# Side-chain swaps in a minibinder for an HTH-type transcriptional regulator

The target is an HTH-type transcriptional regulator from Actinomycetes.

Target sequence: MCGRKATMDGAAESLDRLFRALADPTRRDILRRVGQAEHSVSALARAYPLSFAAVQKHVALLEKAGLVSKHRHGREHLVRPLPSGLRSVRTALDELAVLWEQRIGQMDALLTDSRAAPDEERARPESQEGQVP

Starting binder sequence: PSRKEAFEFVSQNVKEMSKMMKKLEKELEEMAKTDKEQAKMLKELKKIMKEFEKAKKLFEKNFSAGLRALLKLMREFGRLYKRVYLYSLDNL

Modelled complex:
């Protein structure tokens, strides 16, 4: 599928954004609550010993990470989970796993390539007697 | 590939993996403050990072032995990396 450095960097950046968004236990609890039932921002603010503005900031960070969305219902804003955000994380993990395995396989092949490893010619006298588990 | 090309290819991948390890360490240090399982994962990561530095030094002295050690640790890191993110998702 992909062999370009930009794709690997993009997947890693997506995972980094998610990880930062979930590093805070309050944000993790907010995500859990809205996954169980739709909540207004006001209702979420009442559940925590934090200012309304602090809870709004947590919700905004989750929204920026693609994990929740806000939508207006009447005069309130309801917060709902975005399942596509979690699927994107799983997709990014799968992409990285494929890229890693491809790179590991390429490097592993160097252990059997006589031109890449000068074992038989003793081009380096210190040789390759290193510990190999 | 030539011996120089093989060395450069491995070295580039070692550099990329080291950057990913340091980034994950920084992120896990924050989460480990409030989650015992992620504190255990952070300990695993630090052990992998310590052994990775040893394997990098071995690679400079012995291509084959060093590369074998590096590959083992890269596989270990890949599994841990995935576990960290899946754990975070499964415990939402």
């Amino acid at each position: 599928m992909c062999g370009r450095k930009a794709t690997m960097d993009g997947a890693a950046e997506s995972l980094d954004r998610l990880f930062r968004a979930l590093a805070d236990p309050t944000r993790r609890d907010i995500l859990r609550r809205v996954g169980q039932a739709e909540h207004s921002v006001s209702a979420l603010a009442r559940a925590y010993p934090l200012s309304f503005a602090a809870v709004q900031k947590h919700v905004a960070l989750l929204e920026k990470a693609g994990l929740v969305s806000k939508h207006r219902h009447g005069r309130e804003h309801l917060v709902r989970p975005l399942p596509s955000g979690l699927r994107s994380v799983r997709t990014a993990l799968d992409e990285l796993a494929v890229l890693w395995e491809q790179r590991i396989g390429q490097m592993d092949a160097l252990l059997t390539d006589s031109r890449a490893a000068p074992d038989e010619e003793r081009a380096r006298p210190e040789s390759q007697e290193g510990q190999v588990p | 590939p030539s011996r120089k090309e093989a060395f450069e290819f491995v070295s580039q991948n070692v550099k990329e993996m080291s950057k990913m390890m340091k980034k994950l360490e920084k992120e896990l240090e924050e989460m480990a403050k409030t989650d015992k399982e992620q504190a255990k994962m952070l300990k695993e990561l630090k052990k992998i990072m310590k052994e990775f530095e040893k394997a990098k030094k071995l690679f400079e002295k012995n291509f084959s032995a060093g590369l074998r050690a590096l590959l083992k640790l890269m596989r270990e890191f890949g599994r841990l990396y995935k576990r960290v993110y899946l754990y975070s998702l499964d415990n939402l």

All structures and outcomes here are computed predictions rather than measurements, so real binding may differ.

## 1. A65R

The starting binder is the first template, the design that a candidate must outrank to replace it. Its Ala65, in helix 3, makes no consistent contact with the target. What does a long, positively charged arginine do here?

Prediction: The swap is harmless, and the template stays. Arg65 finds no lasting partner either, which may explain the result. Elsewhere, binder Glu27 comes to rest against target Arg20.

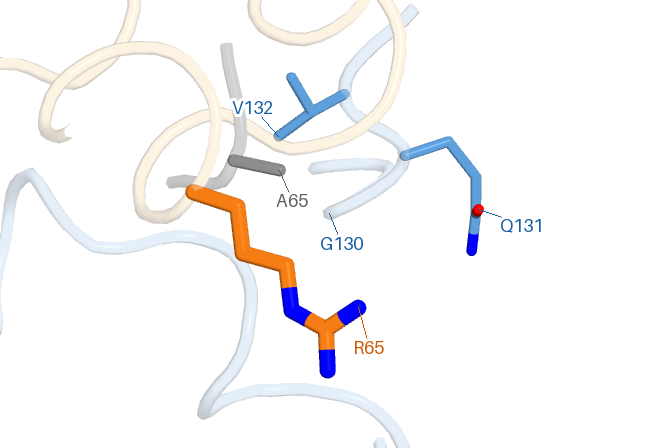
A65R, with the old side chain in gray, the new one in orange, and target Gly130, Gln131 and Val132 in blue. Dashes in these pictures mark polar contacts in a single prediction; the text follows the consensus of the predictions, so the two can differ.

## 2. N62S

Binder Asn62 sits in a loop and has no regular partner on the target. Does a smaller polar residue, serine, change anything?

Prediction: The candidate ranks about level with the template, so Asn62 stays. Serine does not engage the target either, and both residues are generally comfortable in loops.

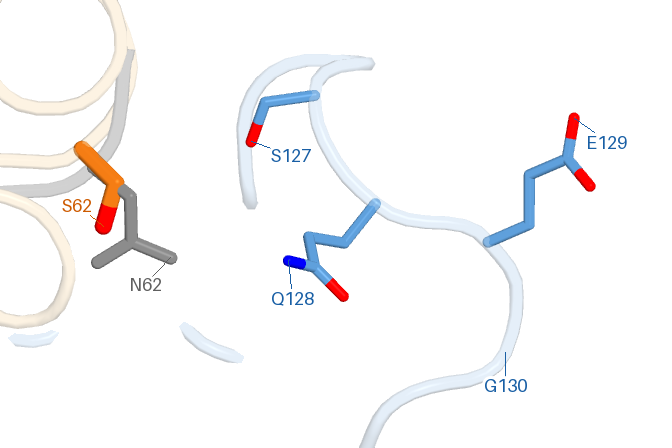
N62S, shown with target Ser127, Gln128, Glu129 and Gly130.

## 3. L71N

Leu71, in binder helix 3, lies against target Ile104, Met107 and Asp108. How does a polar asparagine fare in its place?

Prediction: Modelled affinity holds about steady, and the swap is not kept. Asn71 still meets Ile104 and forms a hydrogen bond with Asp108, but loses Met107. Binder Arg3 also parts from target Pro118. The hydrogen bond may make up for the lost nonpolar contact.

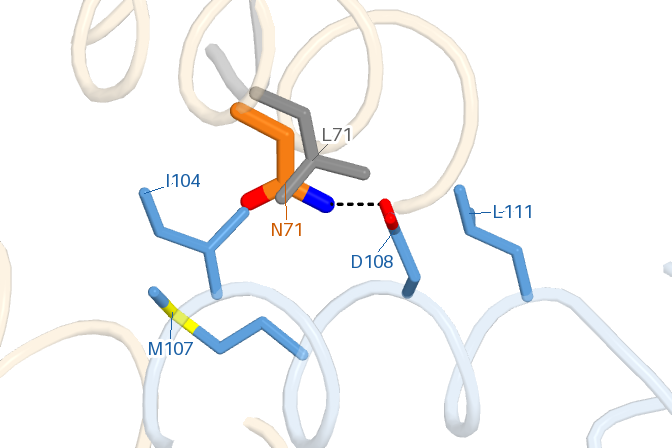
L71N, shown with target Ile104, Met107, Asp108 and Leu111.

## 4. Y85V

Tyr85, in binder helix 3, touches a hydrophobic patch formed by target Leu15, Phe19 and Leu93. What happens when its ring gives way to a small, branched valine?

Prediction: The candidate ranks higher and becomes the template. Val85 reaches the same target residues with less bulk and no hydroxyl, which probably lets the helix sit more comfortably on the patch.

Other contacts shift too. Binder Tyr81 gains target Phe19, binder Thr34 gains target Pro25, and binder Met74 loses target Ile104. Binder Glu27 meets target Arg20 and is no longer close to the like charge of target Asp16, which may also help.

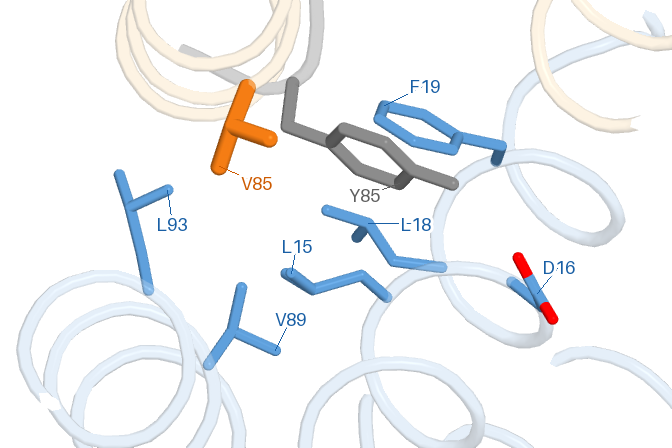
Y85V, shown with target Leu15, Asp16, Leu18, Phe19, Val89 and Leu93.

## 5. A6Y

Near the start of binder helix 1, Ala6 contacts target Leu110. What follows from a much larger tyrosine?

Prediction: The ranking is essentially unchanged, and the template keeps alanine. Tyr6 retains Leu110, extends to target Arg115 and Ala116, and hydrogen-bonds to target Asp113. These new partners lie in a loop, which may be too mobile to reward the added contact.

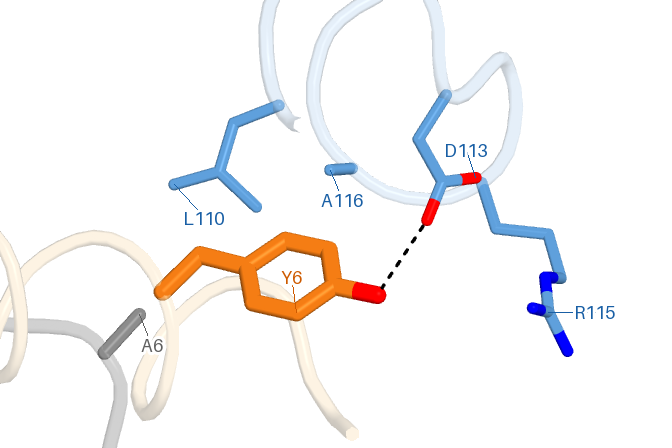
A6Y, shown with target Leu110, Asp113, Arg115 and Ala116.

## 6. F9M

The ring of Phe9, in binder helix 1, rests on target Gln106 and Met107. How does a flexible methionine compare?

Prediction: The swap is harmless but is not carried forward. Met9 keeps those partners and adds target Leu110. Binder Asn13, Leu67 and Met74 also gain packing against target Arg103, Leu110 and Ile104, respectively. Either nonpolar side chain seems adequate, and the extra contacts bring no evident advantage.

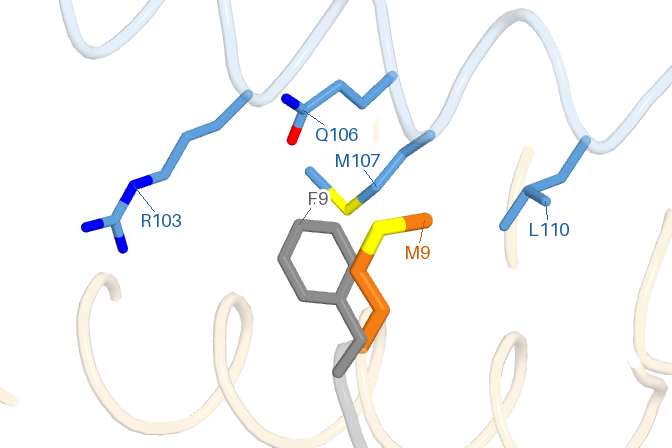
F9M, shown with target Arg103, Gln106, Met107 and Leu110.

## 7. L89S

Leu89, toward the end of binder helix 3, sits against target Val89. What is the effect of a short, polar serine?

Prediction: This candidate is a poorer predicted binder, so Leu89 stays. Ser89 only grazes target Leu86 and no longer packs against Val89, while binder Tyr81 loses target Phe19. Serine is probably too short and too polar to cover this hydrophobic stretch of the target.

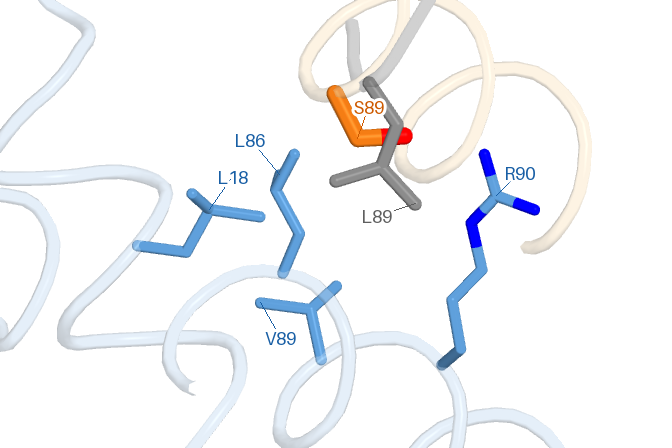
L89S, shown with target Leu18, Leu86, Val89 and Arg90.

## 8. E27Y

In the template, Glu27 of binder helix 1 lies along target Phe19 and Arg20. What comes of exchanging its negative charge for the aromatic ring of tyrosine?

Prediction: Computed affinity rises, and E27Y joins Y85V in the template. Tyr27 keeps Phe19 and trades Arg20 for target Leu22. A ring likely suits these nonpolar neighbors better than a carboxylate, which is costly to shield from water.

Nearby, binder Lys23 gains contact with target Asp16. Binder Met31 and Val84 let go of Phe19, and binder Thr34 leaves target Pro25.

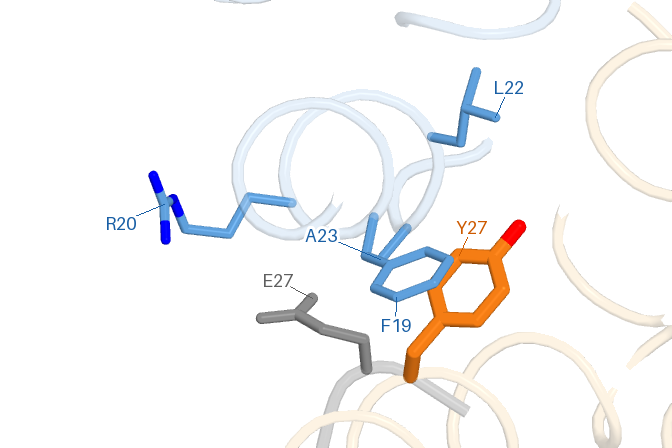
E27Y, shown with target Phe19, Arg20, Leu22 and Ala23.

## 9. K23R

Lys23, in binder helix 1, leans on target Asp16 and forms a salt bridge with it. Does it matter if arginine supplies the positive charge?

Prediction: The two rank about the same, and lysine remains. Arg23 forms salt bridges with target Asp9 as well as Asp16. The added pairing may be worth little because water competes well for charged groups.

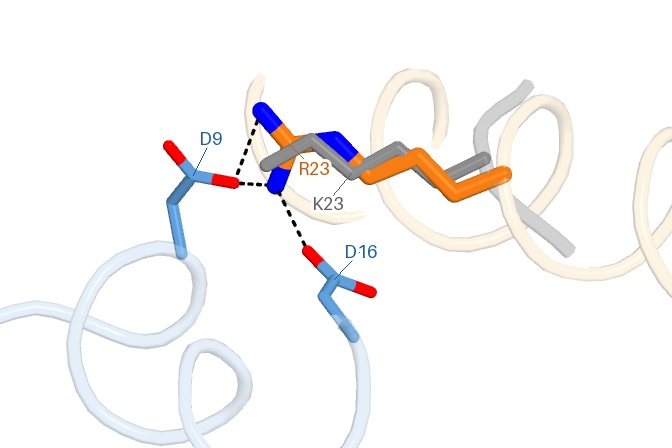
K23R, shown with target Asp9 and Asp16.

## 10. G78Y

Gly78, in binder helix 3, has only a glancing contact with target Trp100. What happens when this position receives a tyrosine?

Prediction: The swap is harmless, and the template is unchanged. Despite its size, Tyr78 makes no persistent contact with the target. Its ring presumably finds room away from the interface.

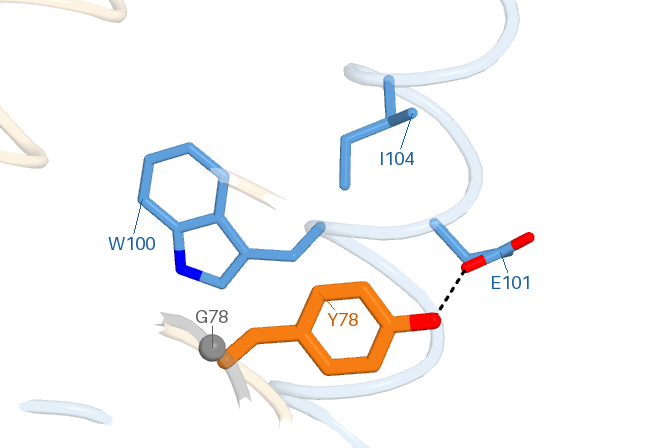
G78Y, shown with target Trp100, Glu101 and Ile104.

## 11. Y81E

Tyr81, in binder helix 3, spreads across target Leu15, Phe19, Leu93 and Leu96. How does the design respond to a charged glutamate here?

Prediction: The candidate ranks about level with the template and is not adopted. Glu81 merely brushes Leu15, Phe19 and Leu96, and binder Lys23 loses its salt bridge to target Asp16. Meanwhile, binder Asn13 and Glu16 gain target Trp100, and binder Arg75 pairs with target Glu101. These gains might compensate, but the contacts do not clearly explain why the ring is dispensable.

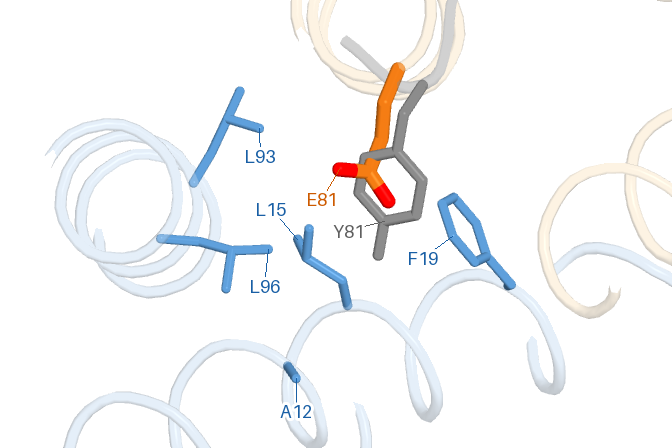
Y81E, shown with target Ala12, Leu15, Phe19, Leu93 and Leu96.

## 12. Y27F

Tyr27, in binder helix 1, contacts target Phe19 and Leu22. What does phenylalanine, the same ring without the hydroxyl, do?

Prediction: Expected affinity is about the same, and tyrosine stays. Phe27 meets the same target residues. This suggests that the advantage over glutamate comes from the nonpolar ring and owes little to the hydroxyl.

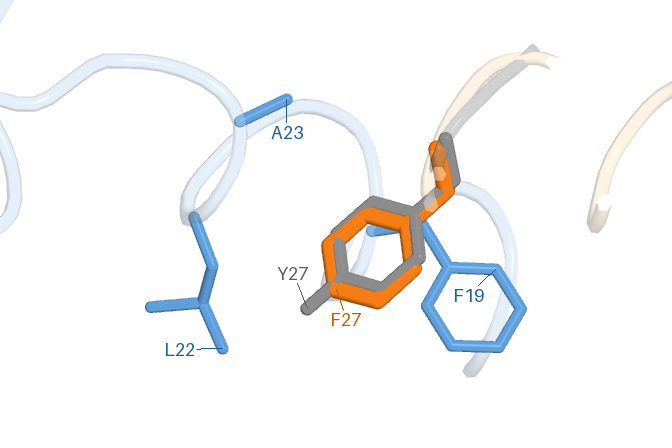
Y27F, shown with target Phe19, Leu22 and Ala23.

## 13. L24S

Leu24, one turn earlier in binder helix 1, also touches target Phe19. How does serine fare at this position?

Prediction: The swap is harmless, though the template retains leucine. Ser24 hardly reaches Phe19, but binder Val84 comes into contact with it. With other binder side chains around that ring, Leu24 may be partly redundant.

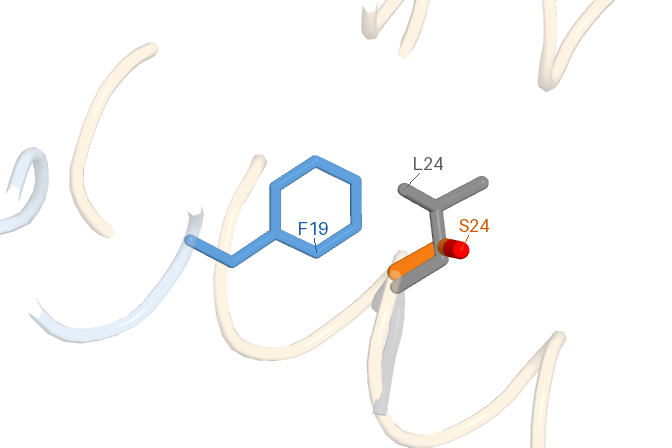
L24S, shown with target Phe19.

## 14. K23Y

Binder Lys23 offers target Asp16 both packing and an opposite charge. What if an uncharged tyrosine takes this place in helix 1?

Prediction: The candidate is a comparable predicted binder, and Lys23 is retained. Tyr23 lies against Asp16 without a salt bridge. Since lysine, arginine and tyrosine all rank alike, charge pairing here appears to contribute little.

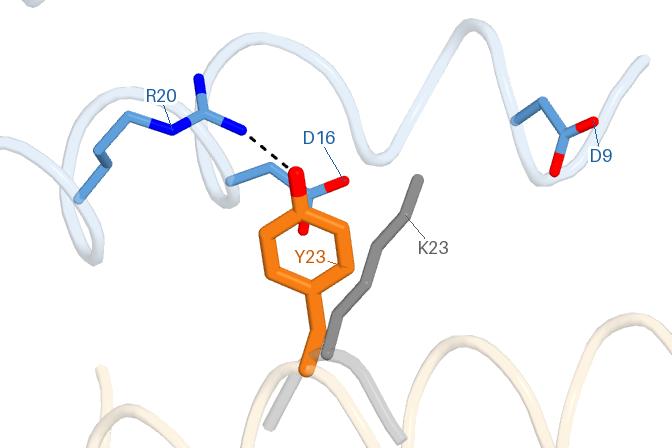
K23Y, shown with target Asp9, Asp16 and Arg20.

## 15. L67Y

Leu67, in binder helix 3, meets target Met107 and Leu111. What does a bulkier tyrosine change?

Prediction: The ranking scarcely moves, so leucine stays. Tyr67 keeps Leu111 but loses Met107, and binder Phe63 separates from target Leu110. Binder Arg75 gains a salt bridge with target Glu101. This end of the interface seems able to absorb some rearrangement.

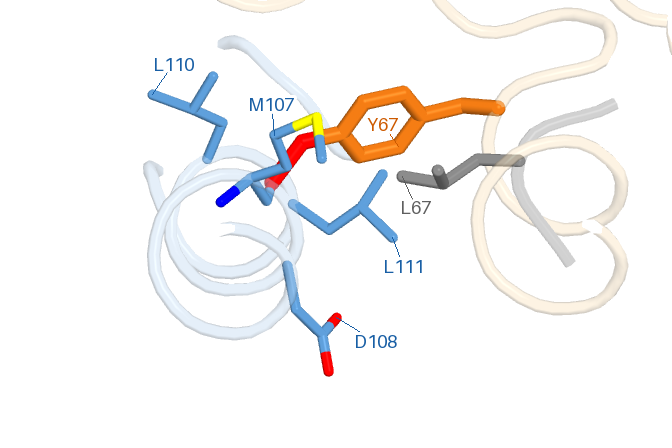
L67Y, shown with target Met107, Asp108, Leu110 and Leu111.

## 16. V85M

Val85, in binder helix 3, sits among target Leu15, Phe19 and Leu93. How does methionine, also nonpolar but longer and unbranched, compare?

Prediction: Modelled affinity falls sharply, and the template keeps valine. Met85 holds Phe19 and Leu93 but loses Leu15. Binder Leu89 also loses target Leu18, although binder Leu92 gains target Leu31.

Both tyrosine and methionine rank below valine, which suggests that this site prefers a compact side chain. A longer one may disturb how the helix sits, though the modest contact changes do not fully explain so large a drop.

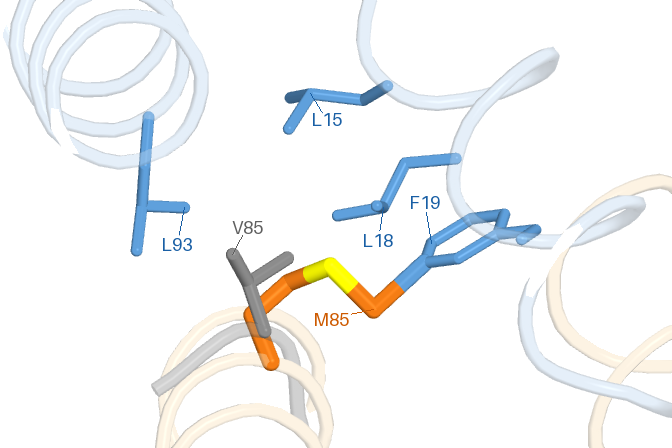
V85M, shown with target Leu15, Leu18, Phe19 and Leu93.

## What the predictions favor for this target

The best design overall is candidate 8, which carries Y85V and E27Y. It ranks far higher than the starting binder, and its interface is predicted with confidence.

Final binder sequence: PSRKEAFEFVSQNVKEMSKMMKKLEKYLEEMAKTDKEQAKMLKELKKIMKEFEKAKKLFEKNFSAGLRALLKLMREFGRLYKRVVLYSLDNL

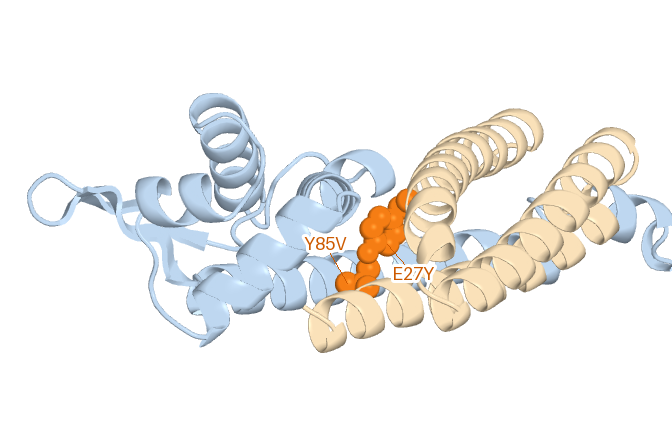
The whole final complex, with the target in pale blue, the binder in pale orange, and the side chains changed by E27Y and Y85V as orange spheres.

The swaps that move the ranking all face the hydrophobic surface formed by target Leu15, Leu18, Phe19, Leu22, Val89 and Leu93. Here the predictions favor a compact valine at binder position 85, a substantial nonpolar side chain such as leucine at 89, and an aromatic ring, tyrosine or phenylalanine, at 27. They disfavor tyrosine or methionine at 85, serine at 89 and glutamate at 27.

Farther along, binder Met17, Met20 and Phe77 cover target Trp100, and binder Val10 and Met74 meet target Met107. Binder Glu16 and Asp90 form salt bridges with target Arg103 and Arg90, respectively. No candidate varies these binder residues, so their individual importance is untested.

Binder positions 6, 9, 23, 24, 62, 65, 67, 71, 78 and 81 tolerate the swaps tried, one at a time, and an extra hydrogen bond or salt bridge from them brings no clear gain. The predictions favor getting the size and shape of the nonpolar side chains around target Phe19 and Val89 to fit before adding contacts elsewhere.